# Side-chain swaps in a minibinder against a Burkholderia recombinase

The binder covered a surface of the target, a Burkholderia recombinase, made up of a short strand, the loops beside it and several helices. The starting design, an 85-residue minibinder, laid its N-terminal strand alongside the target's strand and set two helices against an adjoining helical face. All structures and binding outcomes here came from structure prediction, and nothing was measured experimentally.

Target sequence: MFEPRRHHRKGKRTNRGVRAFFRQAEADASPLYLSVVTVAELRRGVDLIRHRGDHSQASALEAWAAMILSGYAPNILPVDVETSQMWGHLRVPDPTHELDKLIAATALINDLTVVTRNVDDFARTGVRRLNPFD

Starting binder: LEILQAEESGTREATRFAFGLLSDKMDHEAFEALLRLIAAAQQGDEAAMRRVIANGPLNDEDREVFRQALEIWKQGERELRRRRQ

In silico complex, binder last:
């Protein structure tokens, strides 16, 4: 599921946890990255909202997404052959959740933690997960 | 929005070494063993890594690659420890 902003309001605890995560990452000088899957899901989310007729919201989301992608451009990780091999292995015996498994493959190859609201979506991949939104 | 966060450890180099050598020929059981090795490495748990190597359902070639990955991991962990001092 596409989430248009990490500042999406889910309650006071969610906002506090997200702010704490980014403060800690900045304090630790801990690099942050995005998967190309995230790029695709941002585009899909914009196009879906626009298709449903909410052009104002679609334009707002598109502007936000462009800002994120521009700011993270050197840290958007590609899918190379080695990542593709990891992805294929993760889809056996259970081929479902293929995009989450591609994110996991990207993270495993690069020794990264998947920071996500939906930690259970990644549970069977062996990838390290963190939910700062709790 | 999924964000990927880096942590400094010897795990990246060890993972790329083992998977780079085995990715196009390892069977499913060896792949599951590799995931356990990676998880142990991420936790800093050398004893768990050694158990995967000793007890995993690995042929001799794969086991030797895992052993070499362990030594790469140890070297990376020592280097990181020195930089922090």
């Amino acid at each position: 599921m596409f989430e248009p902003r990490r500042h999406h309001r889910k309650g006071k605890r969610t906002n506090r946890g997200v702010r704490a995560f980014f403060r800690q990452a900045e304090a630790d000088a801990s690099p942050l990255y995005l998967s190309v899957v995230t790029v695709a899901e941002l585009r899909r989310g914009v196009d879906l909202i626009r298709h449903r007729g909410d052009h104002s919201q679609a334009s707002a989301l598109e502007a936000w997404a462009a800002m994120i992608l521009s700011g993270y451009a050197p840290n958007i990780l590609p899918v190379d052959v080695e990542t593709s091999q990891m992805w294929g292995h993760l889809r056996v015996p259970d081929p479902t959740h293929e995009l989450d498994k591609l994110i996991a493959a990207t993270a495993l190859i690069n020794d990264l933690t998947v920071v996500t609201r939906n930690v259970d979506d990644f549970a069977r991949t062996g990838v390290r997960r963190l939910n700062p939104f709790d | 929005l999924e964000i990927l966060q880096a942590e400094e450890s010897g795990t990246r180099e060890a993972t790329r070494f083992a998977f780079g050598l085995l990715s196009d020929k390892m069977d499913h059981e060896a792949f599951e063993a590799l995931l356990r090795l990676i998880a142990a490495a991420q936790q800093g748990d050398e004893a768990a890594m050694r158990r995967v190597i000793a007890n995993g359902p690995l042929n001799d070639e794969d086991r030797e690659v895992f052993r070499q990955a362990l030594e790469i991991w140890k070297q990376g962990e020592r280097e990181l420890r020195r930089r922090r001092q």

Each mutant was built from and compared with the reference, meaning the best design up to that point, initially the starting binder. All swaps were in the binder.

Mutant 1. E2N/R16E/F19E was predicted to be strongly deleterious, and no reliable complex emerged. Binder E2 had hydrogen-bonded to target T116, R16 had formed a salt bridge with target E82, and F19 had rested on target M86 and I109. Placing new carboxylates near E82 probably caused repulsion, although the swaps were not tested separately.

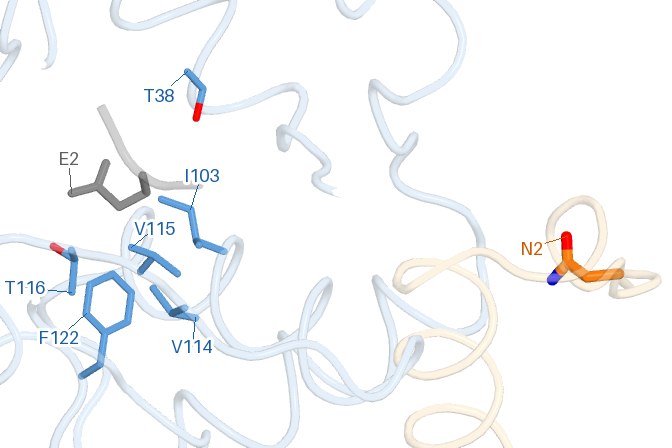
E2N overlaid on the reference pose near target T38, I103 and T116, with the old side chain gray, the new one orange and target residues blue. Throughout, dashed lines are the polar contacts of just the one model drawn; the text follows the consensus of the predictions, so the two can differ.

Mutant 2. T11V/F19M was predicted to be neutral and was not kept. Valine met target D111 as threonine had. Methionine retained target E82, M86 and I109 but gave up Q85 and H89. Binder T15 gained contact with target I109 while binder R16 lost its salt bridge, so gains and losses may have cancelled.

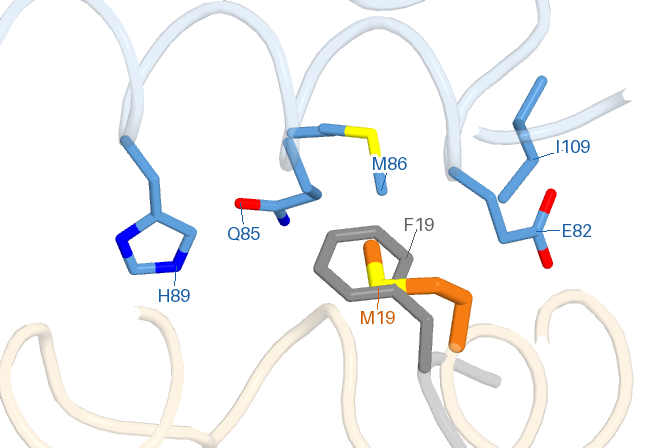
F19M with target E82, Q85, M86, H89 and I109.

Mutant 3. L1E/I3P/A6S was computed to be highly unfavorable, leaving the binder without a dependable placement. Binder L1 had only grazed the target, and A6 had bonded to target S30 and P31. Binder I3 had lain against target F22 and L32 and paired its backbone with V115. Proline lacks an amide hydrogen and distorts strands, making it the likeliest cause.

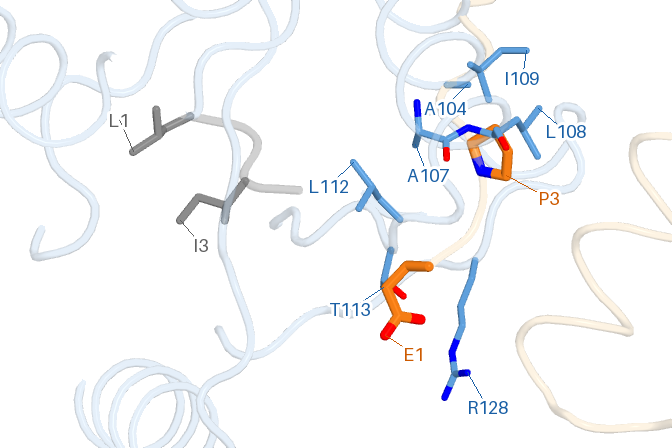
I3P and L1E overlaid on the reference pose, with target A107, L112 and T113.

Mutant 4. A6G/E7H/F19M was computed to be favorable and became the reference. Binder E7 had simply leaned on target R128, whereas histidine also hydrogen-bonded to it and to the backbone of target D111. Glycine kept the backbone bond to target P31, and binder R16 switched its salt bridge from target E82 to D80. Since F19M had appeared in the neutral mutant 2, the loop swaps plausibly supplied the gain.

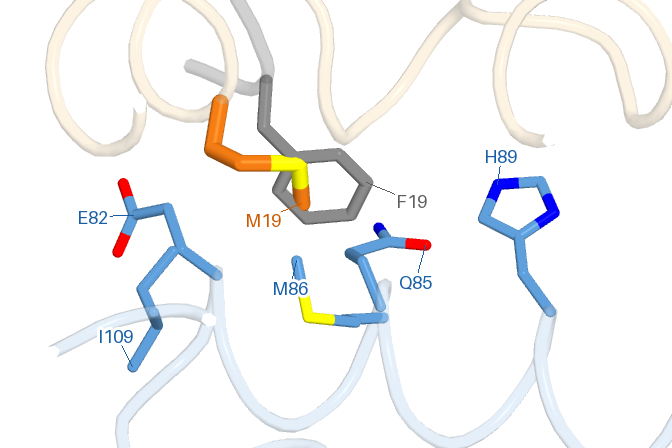
F19M beside target E82, M86 and I109.

Mutant 5. L4N/R16K/F31L was predicted to be severely deleterious, and the complex could not be modelled with confidence. Binder L4 had nestled among target Y33, T106, L112 and V114, a largely nonpolar site likely to suit asparagine poorly. Lysine kept the charge of binder R16 with fewer hydrogen-bond donors, and leucine removed the ring that binder F31 had set against target M86, H89 and L90.

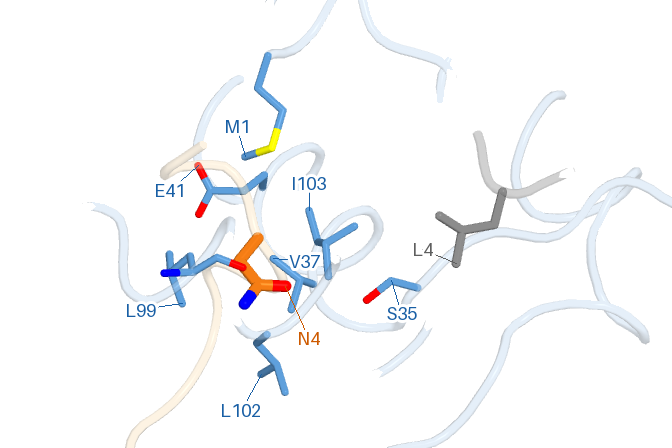
L4N overlaid on the reference pose, with target S35, V37 and I103.

Mutant 6. For H7P/R12G, the computed effect was very unfavorable. Proline lost the histidine's hydrogen bonds to target D111 and R128 and only brushed P31. Glycine gave up the arginine's bond to target N110 and may also have loosened the first helix. Both swaps thus weakened the modelled hold on the target's N110–D111 segment.

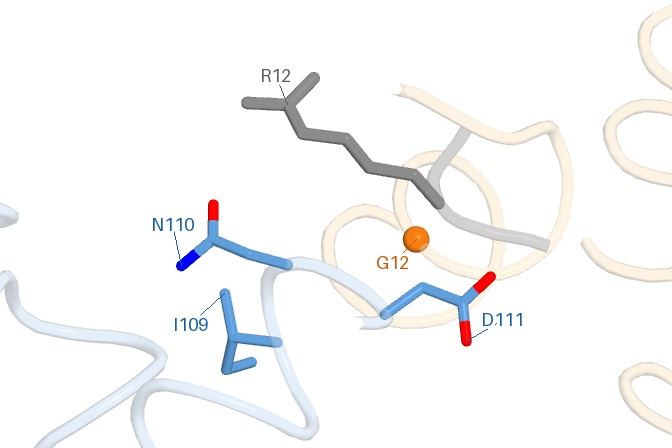
R12G with target I109, N110 and D111.

Mutant 7. L4M/S23Q/F31H was computed to be unfavorable. Methionine preserved the backbone pairing with target Y33 but traded V114 for L34, S35 and A107. Glutamine touched target Q85 without serine's contact to E82, and histidine fell short of target L90. Losing nonpolar contact with V114 and L90 may have outweighed the additions.

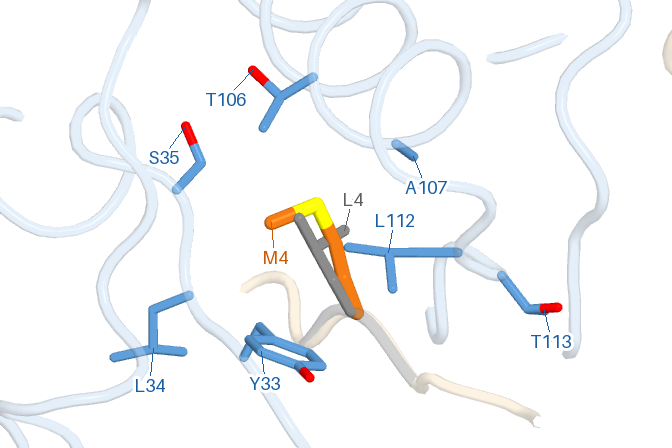
L4M among target Y33, L34, S35, T106, A107 and L112.

Mutant 8. The M19F/G20R pair was predicted to be deleterious, despite adding contacts. Phenylalanine regained target Q85 and H89, and arginine formed a salt bridge with target E82, which glycine had scarcely reached. Binder H28, however, lost its backbone-directed bond and packing with target V92. The bulkier first helix may have displaced the second.

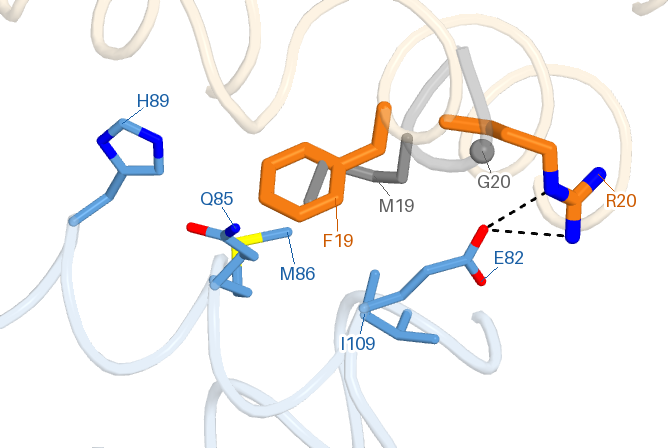
M19F and G20R with target E82, Q85, M86 and H89.

Mutant 9. R16E/D24Q/M26Q was computed to be strongly unfavorable, and the binder docked differently. Position 16 left its salt bridge with target D80 and ended up against target F22. Positions 24 and 26, formerly at the fringe of target Q85 and H89, moved toward R117. As in mutant 1, a carboxylate at 16 was probably a poor match for the acidic D80 and E82.

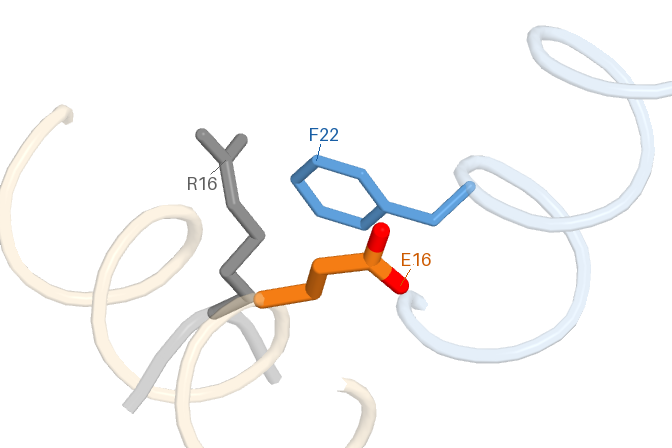
R16E near target F22, with the old binder overlaid on the new pose.

Mutant 10. L1M/D24T was predicted to be beneficial and replaced the reference. Leucine had contacted target W64, and the longer, more flexible methionine reached T38 and I68 as well. Threonine stayed as peripheral as aspartate had been, but removed a negative charge near the target's acidic patch. Binder H28 and the backbone of M26 gained hydrogen bonds to target H89. Either swap could have contributed.

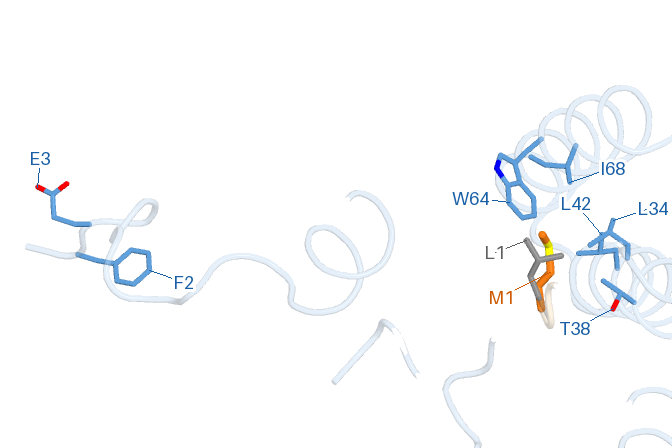
L1M with target T38, W64 and I68.

Mutant 11. A large deleterious effect was predicted for E2W/F31Y/L35F. Tryptophan stayed against target I103 and F122 but lost V114 and the hydrogen bond to T116. Tyrosine left target M86, H89 and L90 for Q85, while the new phenylalanine at 35 moved from target L108 to M86 and H89. The larger side chains seem to have pushed the second helix out of register.

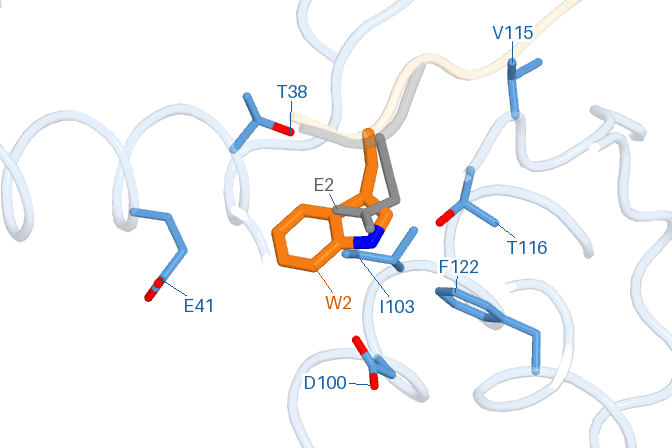
E2W with target T38, E41, I103, T116 and F122.

Mutant 12. I3N/M19Y/M26Q was computed to be very unfavorable and yielded no trustworthy binding mode. Asparagine put a polar group where isoleucine had met target F22 and L32. Tyrosine added bulk and a hydroxyl where methionine had met target M86 and I109. Binder M26 had bonded to target H89 only through its backbone, so the other swaps were the more obvious suspects.

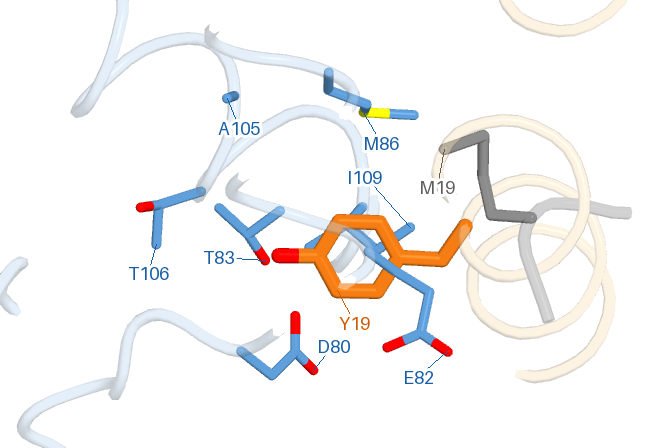
M19Y overlaid on the reference pose near target E82, M86 and I109.

Mutant 13. M26S/Q42W shared a strongly deleterious prediction, and the binder shifted. Binder Q42 had hydrogen-bonded to target D111 and R128, whereas tryptophan lay against target A60, W64 and M67. Serine at 26 made no lasting contact, and binder H7 lost its bond to the D111 backbone. The large ring was probably ill suited to the charged site that glutamine had occupied.

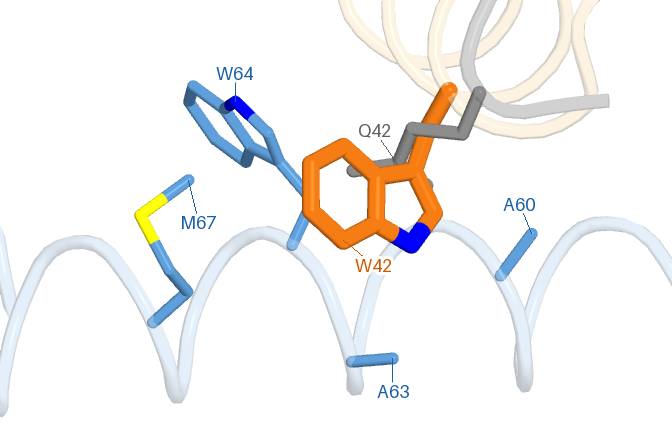
Q42W near target A60, W64 and M67, with the old binder overlaid on the new pose.

Mutant 14. Q5V/T11V/D27S was computed to be favorable and was adopted as the reference. Valine at 5 kept glutamine's contacts with target F21 and L32 and its backbone pairing with T113, and exchanged S30 for packing against T113 and V115. A β-branched, nonpolar residue suits such a strand site, making Q5V the likeliest contributor. Position 11 still met target D111, and position 27 remained marginal to target H89.

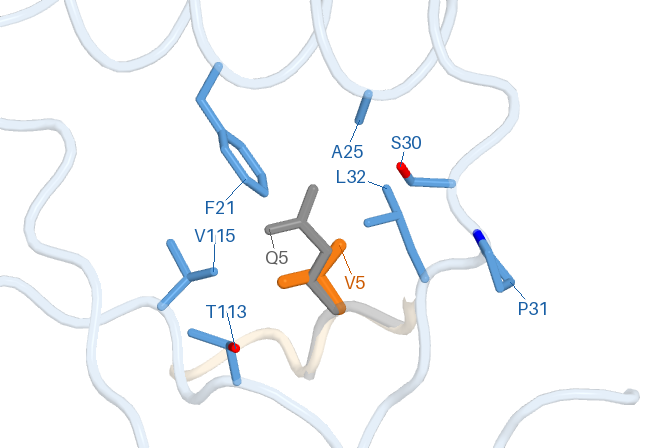
Q5V with target F21, L32, T113 and V115.

Mutant 15. H28D/Q42N was predicted to be highly deleterious, with no credible docked structure. Binder H28 had lain against target H89 and V92, hydrogen-bonding to the former and to the latter's backbone, and aspartate could offer neither a ring nor a side-chain donor. Asparagine at 42 may have been too short to reach target D111.

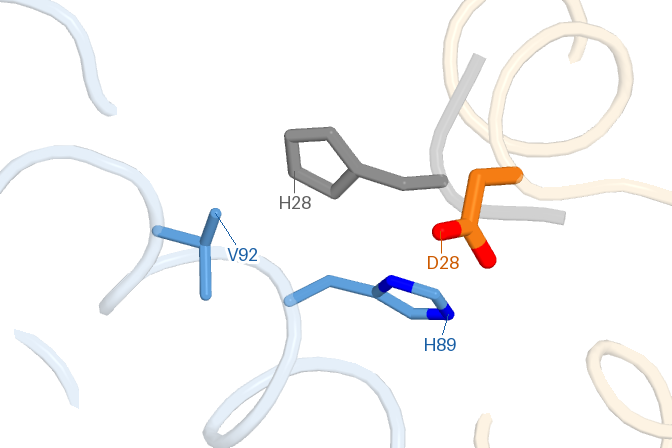
H28D overlaid on the reference pose beside target H89 and V92.

Mutant 16. The computed result for E2Q/H7Y/F31M was strongly unfavorable. Glutamine removed a like-charge approach to target D100 but lost the hydrogen bonds to T38 and T116. Tyrosine abandoned target D111 and R128 for S30, and binder G6 lost its backbone bond to target P31. Methionine missed target L90. Any relief of repulsion was apparently too small to offset these losses.

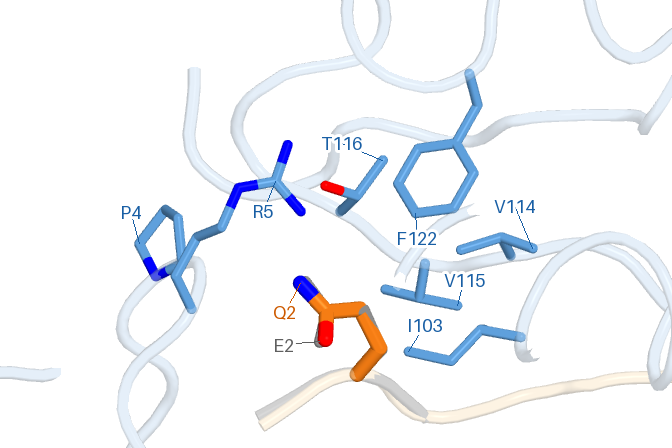
E2Q with target I103, V114, T116 and F122.

Mutant 17. M1I/H28R was predicted to be deleterious. Isoleucine kept target T38 but exchanged F2 and I68 for the target's M1, L42 and W64. Arginine held on to target V92 but lost both packing and hydrogen bonding with H89. That loss offered the clearer explanation, though it was not isolated.

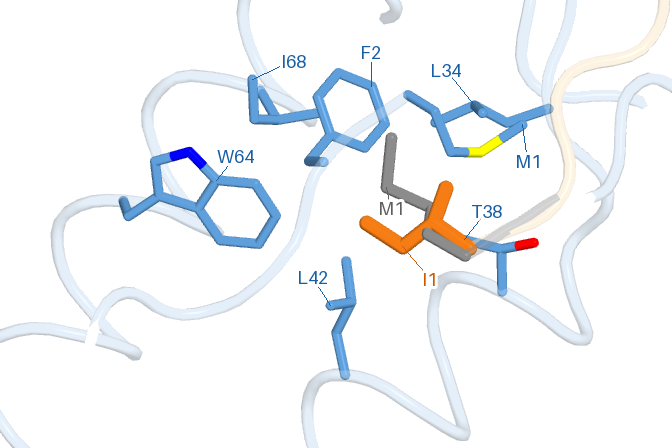
M1I with target F2, T38, L42, W64 and I68.

Mutant 18. V5E/R12Q/Q42Y was computed to be severely unfavorable, and the binder adopted another pose. Glutamate left the nonpolar site formed by target F21, L32 and V115, and glutamine lost the arginine's bond to target N110; neither made a persistent contact. Tyrosine moved from target D111 and R128 to A63, W64 and M67. The cost of burying a charge at 5 may have helped drive the rearrangement.

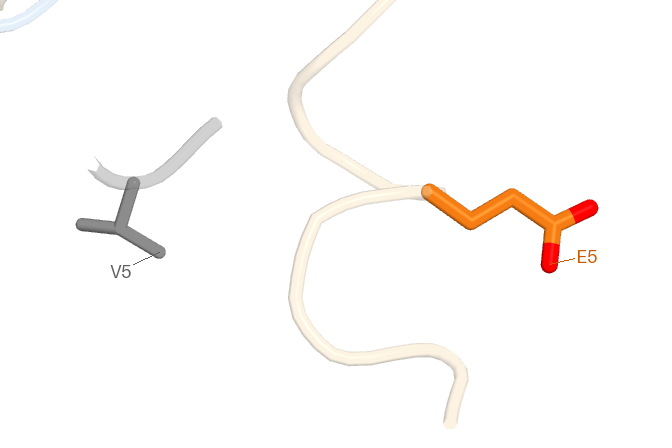
V5E, with the old binder overlaid on the new pose and no target residue close enough to draw.

The best design overall was mutant 14, which carried L1M/Q5V/A6G/E7H/T11V/F19M/D24T/D27S relative to the start. It was predicted to bind far better than the starting design, and its interface was modelled with confidence.

Final binder: MEILVGHESGVREATRFAMGLLSTKMSHEAFEALLRLIAAAQQGDEAAMRRVIANGPLNDEDREVFRQALEIWKQGERELRRRRQ

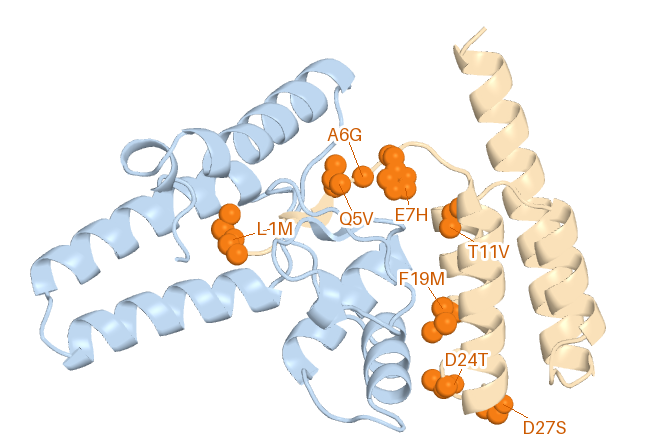
The final complex, with the target pale blue, the binder pale orange and side chains that differ from the start as orange spheres.

Because swaps were always made in groups, the preferences at individual positions remained inferences. The predictions favored an intact N-terminal strand paired with target Y33, T113 and V115, with nonpolar I3, L4 and V5 covering target F21, F22, L32, L112 and V114. Ahead of it, they favored a flexible methionine at binder position 1 and glutamate at 2, bonded to target T116. Around target N110, D111 and R128 they favored hydrogen-bonding side chains, namely binder H7, R12 and Q42. On the helical face, the preferred binder residues were R16 for target D80, M19 for target M86 and I109, H28 for target H89 and V92, and F31 reaching target L90. They argued against proline in the strand or at 7, polar or charged replacements for I3, L4 and V5, acidic residues at 16, 19 or 28, and large aromatic rings at 2 or 42.